The starting design is a 74-residue minibinder modelled against a phosphotransferase from Bacillales.

Target: MVNELFNHYVKYDQNASWGRLDGIPQQTWYDFNRSSLESARTNIRDLLPNEDYFKVESIVERIASVEKQETKYLLHGDTGVHNLVFQNNTLSGIIDPSPMVGPIIYDFTYAFCSSSDDLNIETLLSTFSLLKQVPIEETRLIEEVIFQLYTRIGICIRVHPHDLEGYLKAWEYWKQLS

Starting design: GITDTRIKRIIQLAKLLAPLIIVIHGVDDDTEIDTRLEYDYDDDGNVDKVTVVLSFVDSDGNEVEFRIIYRVNQ

Predicted starting complex, target first:
């Protein structure tokens, strides 16, 4: 996935809005992240303590405080191993894309959190080492995963409730790493 | 069932992804890309998949088909 998709992502019009191309345009990446956080909180309700929301809110605020000119990329927007088709080891198709404007790390962490299997730090660092153009520190990388996992739990409650137990177990592991 | 509005949205989204497909296959921005739709049906005869097939010639002269697959009712 990393060598066949994420390392091939192309820059988008840097004057374009952030977010899903068929959704509400966002003026900043912070606005997109803030919207995602509040949507997740609405779905999570009392399933997780308010402390967990405030931890993730602090992460979103820290991302914004050091957010410089983030480069706009055209993203798949719904990455997972089952959404890629290969022929002769070449990417020959994609499944159910939701194209969006965002940073590459969004799709990478979305894909990493798209299954609760192997959702651990060793796997994260091994796969992240293959990304060519995302120079972020390990602390920031872990924060990006914690945020994505929180939003994944929110989605899971609404859409995939049978998967929720696996993600809640992963959440207890991941929230302790920041 | 799938509607004309949904099909138009699928085609529009497929066209927005063309720049990514171009880079993956190493072709020029001005490469001619042909499009067509393929439909797959469930046992009841309802459309369960719509594929936008992009056809072009890559920089090595090979004919390539790239598939953008939308599963109905996902």
């Amino acid at each position: 996935m990393v060598n066949e998709l994420f390392n091939h992502y192309v820059k988008y019009d840097q004057n374009a809005s952030w977010g899903r191309l068929d959704g509400i345009p966002q003026q900043t990446w912070y606005d997109f992240n803030r919207s995602s956080l509040e949507s997740a909180r609405t779905n999570i309700r009392d399933l997780l303590p308010n402390e967990d929301y405030f931890k993730v809110e602090s992460i979103v605020e820290r991302i914004a405080s050091v957010e410089k000119q983030e480069t706009k990329y055209l993203l798949h927007g719904d990455t997972g191993v089952h959404n890629l088709v290969f022929q002769n080891n070449t990417l020959s198709g994609i499944i159910d894309p939701s194209p969006m404007v965002g940073p590459i790390i969004y799709d990478f962490t979305y894909a990493f959190c798209s299954s609760s299997d192997d959702l651990n730090i060793e796997t994260l660092l091994s796969t992240f080492s293959l990304l060519k153009q995302v120079p972020i520190e390990e602390t920031r990388l872990i924060e990006e995963v914690i945020f994505q996992l929180y939003t994944r739990i929110g989605i899971c409650i609404r859409v995939h409730p049978h998967d929720l137990e696996g993600y809640l177990k992963a959440w207890e592991y991941w929230k302790q790493l920041s | 069932g799938i509607t004309d509005t949904r099909i138009k949205r699928i085609i529009q989204l497929a066209k927005l992804l063309a720049p990514l497909i171009i880079v993956i296959h190493g072709v020029d921005d001005d490469t001619e890309i042909d499009t067509r739709l393929e439909y797959d049906y469930d046992d009841d005869g309802n459309v369960d998949k719509v594929t936008v097939v992009l056809s072009f010639v890559d920089s090595d002269g090979n004919e390539v088909e790239f598939r953008i697959i939308y599963r109905v009712n996902q």

All structures and changes in binding described here are predictions, not measurements.

The binder sits on the target through its first helix and third strand. The strand pairs edge to edge with the target, with binder Arg67 and Ile69 making backbone hydrogen bonds along target Ser92, Ile94 and Asp96. Binder Phe66, Ile68 and Tyr70 lay their side chains along the same stretch, and Arg71 forms a salt bridge with target Asp96. On the helix, Leu13, Leu16 and Leu17 cover target Leu21, Leu74, Pro97 and Pro99, while Leu20, Val23 and Ile24 meet target His8, Tyr9, Val10 and Leu91.

## Mutant 1: F66Y

F66Y adds a hydroxyl to binder Phe66, a strand residue lying against target Leu91, Ser92, Gly93 and Ile94. The mutant ranks worse than the starting design, which remains the running best. Its complex cannot be modelled reliably, so the new contacts are unknown. The hydroxyl may crowd the site or be buried without a hydrogen-bond partner.

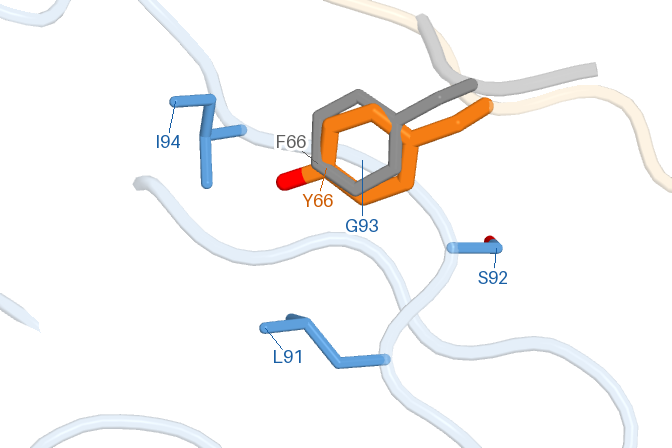
F66Y beside target Leu91, Ser92, Gly93 and Ile94, with the old side chain in gray, the new one in orange and target residues in blue. Here and below, any dashes link polar atoms that lie close in one sampled model; some don't hold up in repeat predictions, and the text doesn't count them.

## Mutant 2: Q74Y

The binder ends in Gln74, a loop residue that only grazes target Asp96, and Q74Y makes it aromatic. Predicted binding is about the same, and the mutation is not kept. The tyrosine finds no lasting partner, perhaps because the chain end is mobile. Elsewhere, binder Arg9 comes into contact with target Asp22, to no evident benefit.

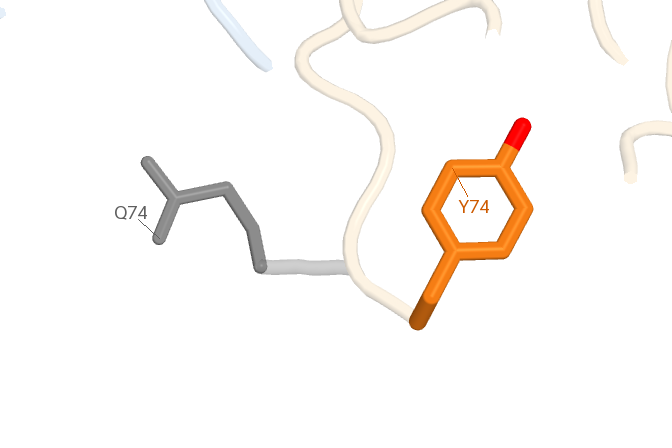
Q74Y, with the old binder laid onto the new pose and no target residue near enough to draw.

## Mutant 3: L16F

L16F puts a ring in place of binder Leu16, which rests on target Leu21 from the first helix. The mutant ranks level with the running best, so leucine stays. Phenylalanine touches the same target residue, which suggests that its extra bulk finds little more surface to cover.

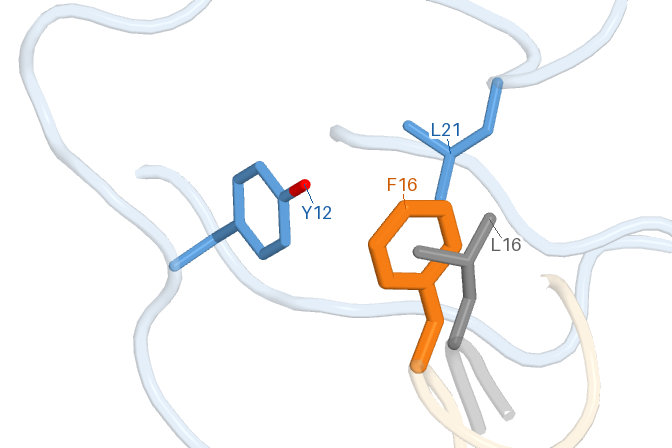
L16F with target Tyr12 and Leu21.

## Mutant 4: F66L

F66L replaces the binder ring spanning target Leu91 to Ile94 with a smaller, branched hydrophobic side chain. This is a poorer predicted binder than the starting design and is set aside. No dependable pose emerges. Since tyrosine also ranks worse, the site probably suits both the flat shape and the nonpolar tip of phenylalanine.

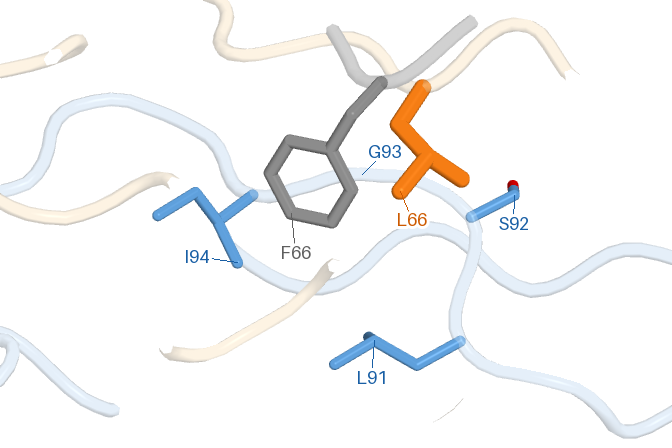
F66L with target Leu91, Ser92, Gly93 and Ile94.

## Mutant 5: I68V

Binder Ile68, within the paired strand, touches target Ile94 and Pro97. I68V shortens it by one carbon. The mutation is predicted to improve binding, and this mutant becomes the running best.

Valine keeps the same partners, along with the beta branching that suits a strand. Binder Arg9 gains a contact with target Asp22, but it does so in Q74Y too, without benefit. The contacts therefore leave the gain unexplained, although a smaller side chain may let the strand settle more easily.

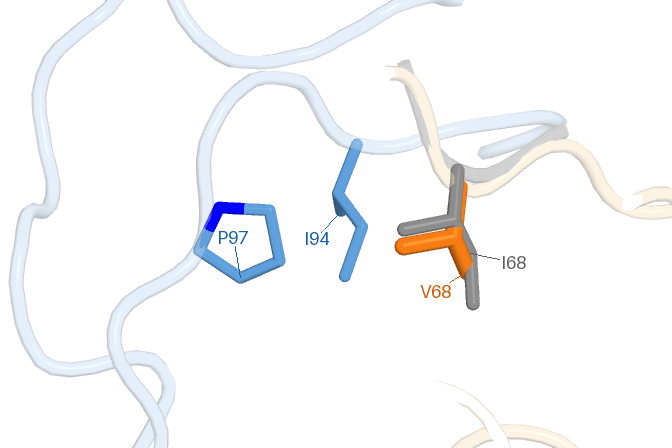
I68V with target Ile94 and Pro97.

## Mutant 6: I24F

With Val68 in place, I24F enlarges binder Ile24, which meets target His8 and Leu91 late in the first helix. The mutant scores below the running best and is dropped. The ring keeps those partners and also reaches target Leu5, but binder Leu13 loses a contact it has with target Asp22 in the running best. Accommodating the ring may shift the helix.

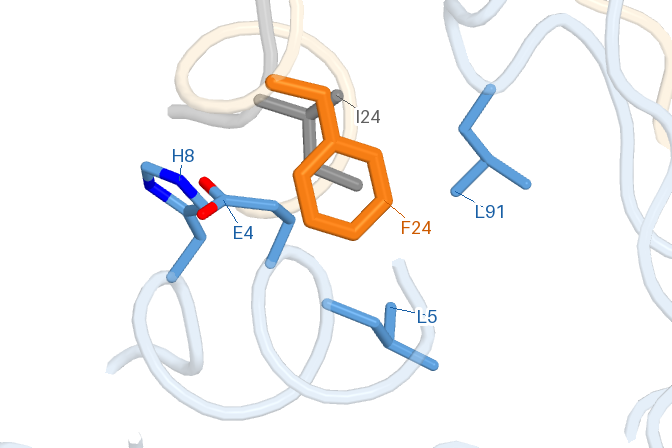
I24F among target Glu4, Leu5, His8 and Leu91.

## Mutant 7: I24T

I24T swaps the same isoleucine, against target His8 and Leu91, for a smaller, polar residue. The mutant is predicted to bind more weakly, so Ile24 stays. Threonine retains His8 but loses Leu91. Further along the helix, binder Arg9 and Leu13 leave target Asp22, and binder Leu16 leaves target Leu21. Together with I24F, this suggests that a medium-sized hydrophobic residue here helps seat the helix.

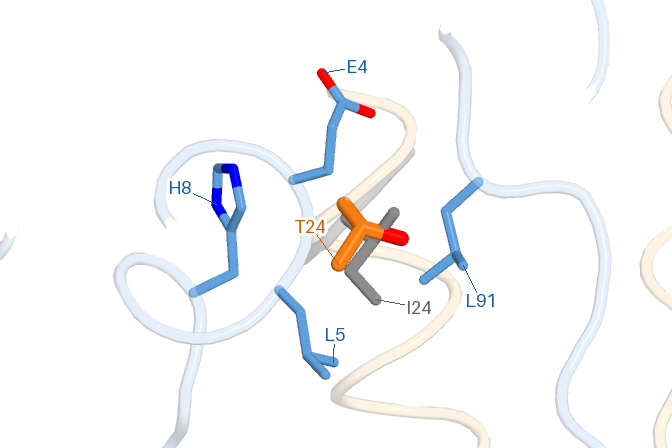
I24T among target Glu4, Leu5, His8 and Leu91.

## Mutant 8: V23I

In the running best, binder helix residue Val23 touches target His8 and Val10. V23I extends it by one carbon. The mutant ranks worse and is not carried forward. Isoleucine has the same partners, while binder Leu13 loses target Asp22. The local contacts give no clear cause, but the added bulk may nudge a closely fitted helix.

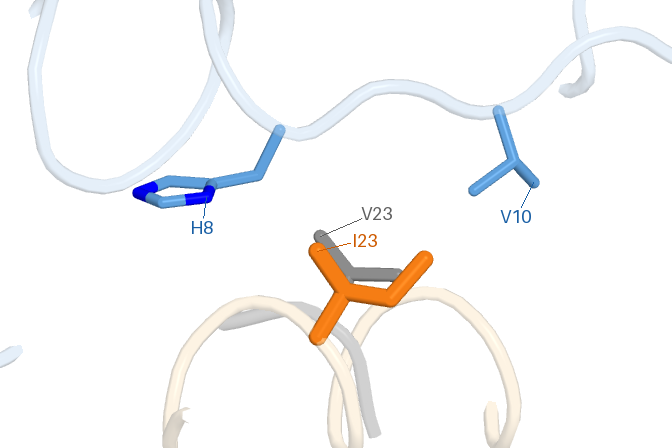
V23I with target His8 and Val10.

## Mutant 9: Q74E

Q74E places a negative charge on the binder's terminal glutamine, which brushes target Asp96. The ranking is essentially unchanged, and the running best stands. Glutamate is just as marginal a contact for Asp96, and is probably exposed enough to solvent that the like charges matter little.

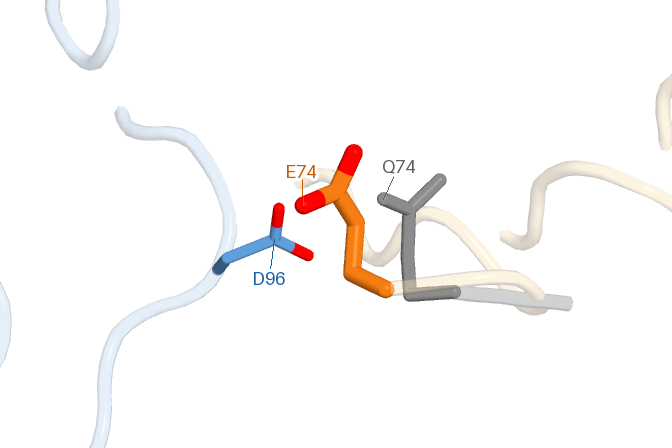
Q74E near target Asp96.

## Mutant 10: V68E

V68E introduces an acidic side chain where binder Val68 lies against target Ile94 and Pro97. The mutant scores far below the running best and is discarded. It has no trustworthy placement on the target. A likely cause is the cost of stripping water from a carboxylate to set it against nonpolar side chains.

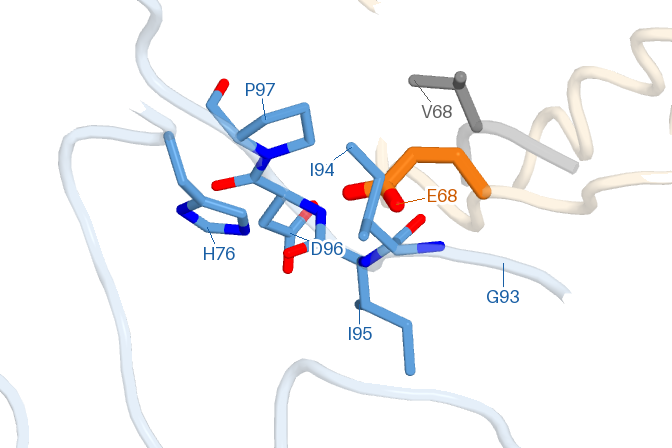
V68E laid onto the earlier design's pose, with target His76 and Gly93 through Pro97.

## Mutant 11: V68K

V68K replaces the same valine, over target Ile94 and Pro97, with a long, positively charged side chain. It is predicted to impair binding severely, and Val68 is retained. Again the pose is uncertain. With both charges faring so poorly, the likely problem is burying a long, charged residue of either sign where a compact hydrophobic one fits.

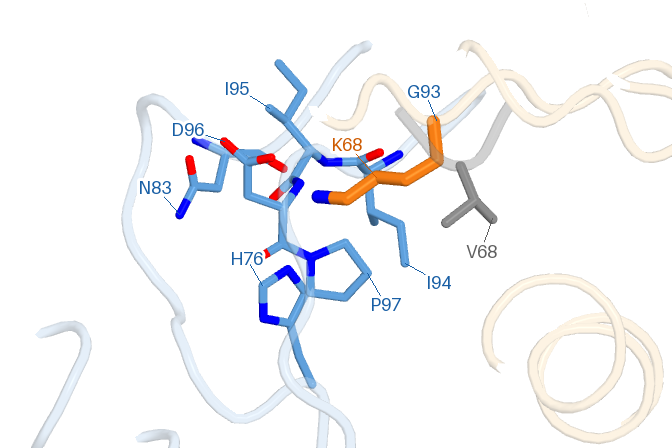
V68K laid onto the earlier design's pose, with target His76, Asn83 and Gly93 through Pro97.

## Mutant 12: I69N

Binder Ile69 makes backbone hydrogen bonds with target Ile94 and Asp96 and leans on target Ile95. I69N gives it a small amide side chain. The result is a far poorer predicted binder, which is not kept, and its contacts cannot be assigned with confidence. Asparagine could in principle make the same backbone bonds, but it favors strands less and is a poor match for Ile95, so the pairing may loosen.

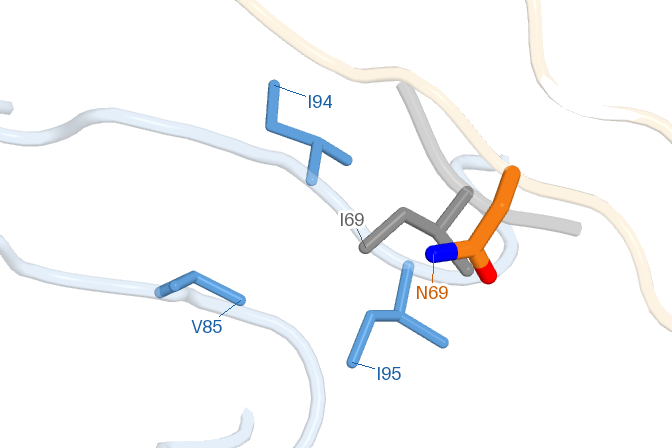
I69N with target Val85, Ile94 and Ile95.

## Mutant 13: F66Y with Val68

F66Y, now in the design carrying Val68, again adds a hydroxyl to the binder ring that covers target Leu91 through Ile94. The mutant ranks far worse than the running best, and Phe66 stays. No reliable complex is predicted. Shortening the nearby residue at position 68 apparently does nothing to accommodate a polar tip on this ring.

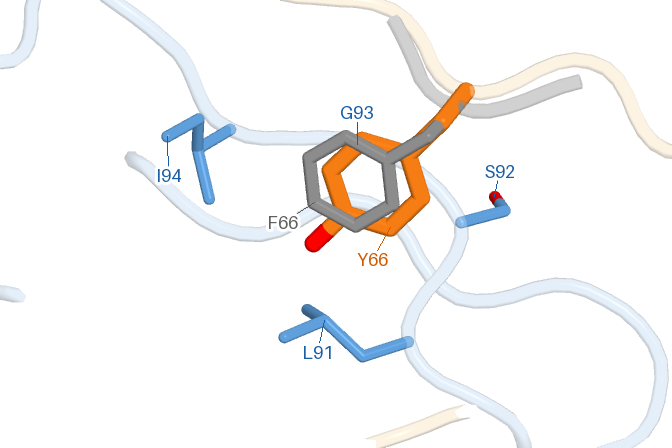
F66Y with target Leu91, Ser92, Gly93 and Ile94.

## Mutant 14: L17F

Binder Leu17 points from the first helix toward target Leu74, Pro97 and Pro99. L17F makes it larger and aromatic. The mutant is predicted to bind far more tightly and becomes the running best, carrying I68V+L17F.

The ring keeps the old partners and extends to target His76 and Ile94. It probably fills a hollow that leucine only partly occupies, and proline and histidine are both good neighbors for an aromatic face. Binder Pro19 also gains target Val10. Meanwhile, binder Arg9 and Leu13 lose target Asp22 and binder Leu16 loses target Leu21. The same losses accompany I24T, so they seem a poor guide to the outcome.

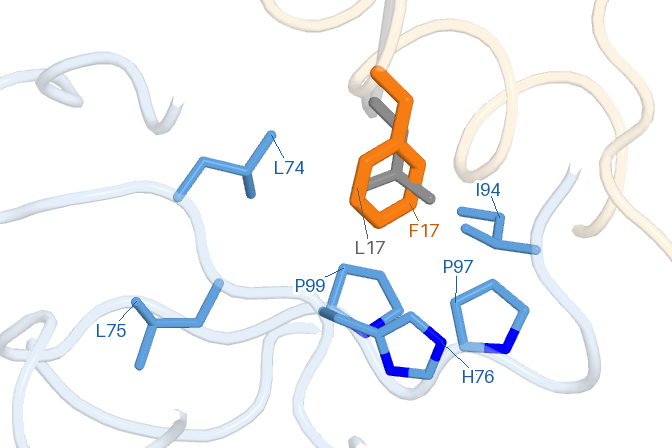
L17F among target Leu74, Leu75, His76, Ile94, Pro97 and Pro99.

## Mutant 15: V47L

V47L lengthens binder Val47, a loop residue with no persistent target contact. The mutant scores about even with the running best, and valine is retained. Leucine likewise fails to engage the target, as expected of a conservative change outside the interface.

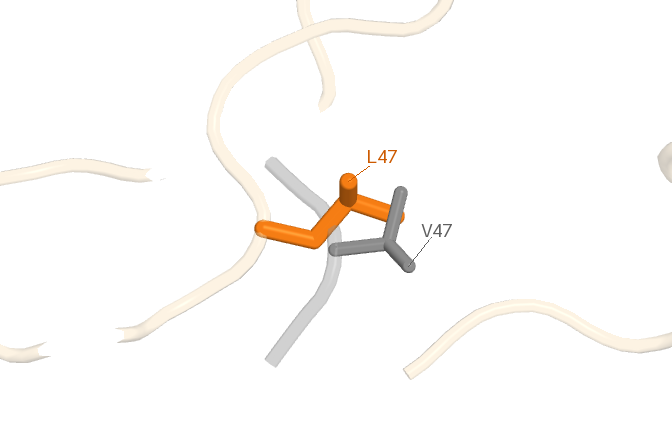
V47L, with no target residue close enough to draw.

## Mutant 16: Y70N

Binder Tyr70, on the third strand, rests against target Pro97. Y70N replaces its ring with a short amide. The mutant ranks better and becomes the running best.

Asparagine only skims target Asp96 and Pro97, while binder Leu13 gains a contact with target Leu21. Less local contact does not by itself explain the improvement. Removing the ring may let the binder settle around Pro97, which its Phe17 and Val68 also touch, but Y70N is not tested without those residues.

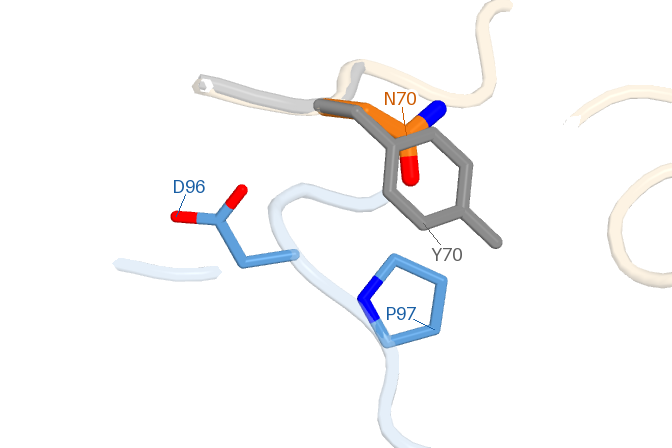
Y70N with target Asp96 and Pro97.

## The final design and what the target favors

The best design overall is I68V+L17F+Y70N, which ranks far better than the starting design.

Final sequence: GITDTRIKRIIQLAKLFAPLIIVIHGVDDDTEIDTRLEYDYDDDGNVDKVTVVLSFVDSDGNEVEFRVINRVNQ

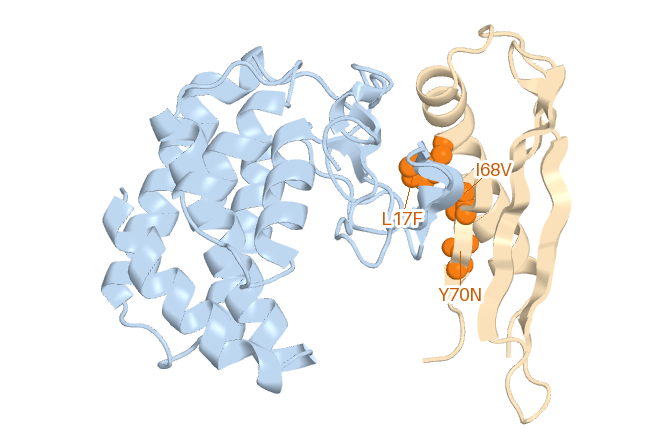
The final complex, with the target in pale blue, the binder in pale orange and the side chains of I68V+L17F+Y70N as orange spheres.

The final interface is modelled with confidence. It retains the backbone pairing of binder Arg67 and Ile69 with target Ser92, Ile94 and Asp96. Salt bridges join binder Arg71 to target Asp96 and binder Arg9 to target Asp22, though no mutant directly tests either.

Along the binder strand, the predictions favor phenylalanine at 66 over tyrosine or leucine, compact valine at 68 against target Ile94 and Pro97, and hydrophobic isoleucine at 69 against target Ile95. At 70 they prefer asparagine to tyrosine, at least alongside Phe17 and Val68. On the helix, they strongly favor phenylalanine at 17, reaching the patch formed by target Leu74, His76, Ile94, Pro97 and Pro99. Near target His8, they favor the moderate aliphatic side chains of binder Val23 and Ile24.

The mutations tried at binder positions 16, 47 and 74 make little predicted difference. The changes to avoid, by these predictions, are a charge at 68, a polar replacement at 24 or 69, a hydroxyl or loss of the ring at 66, and extra bulk at 23 or 24.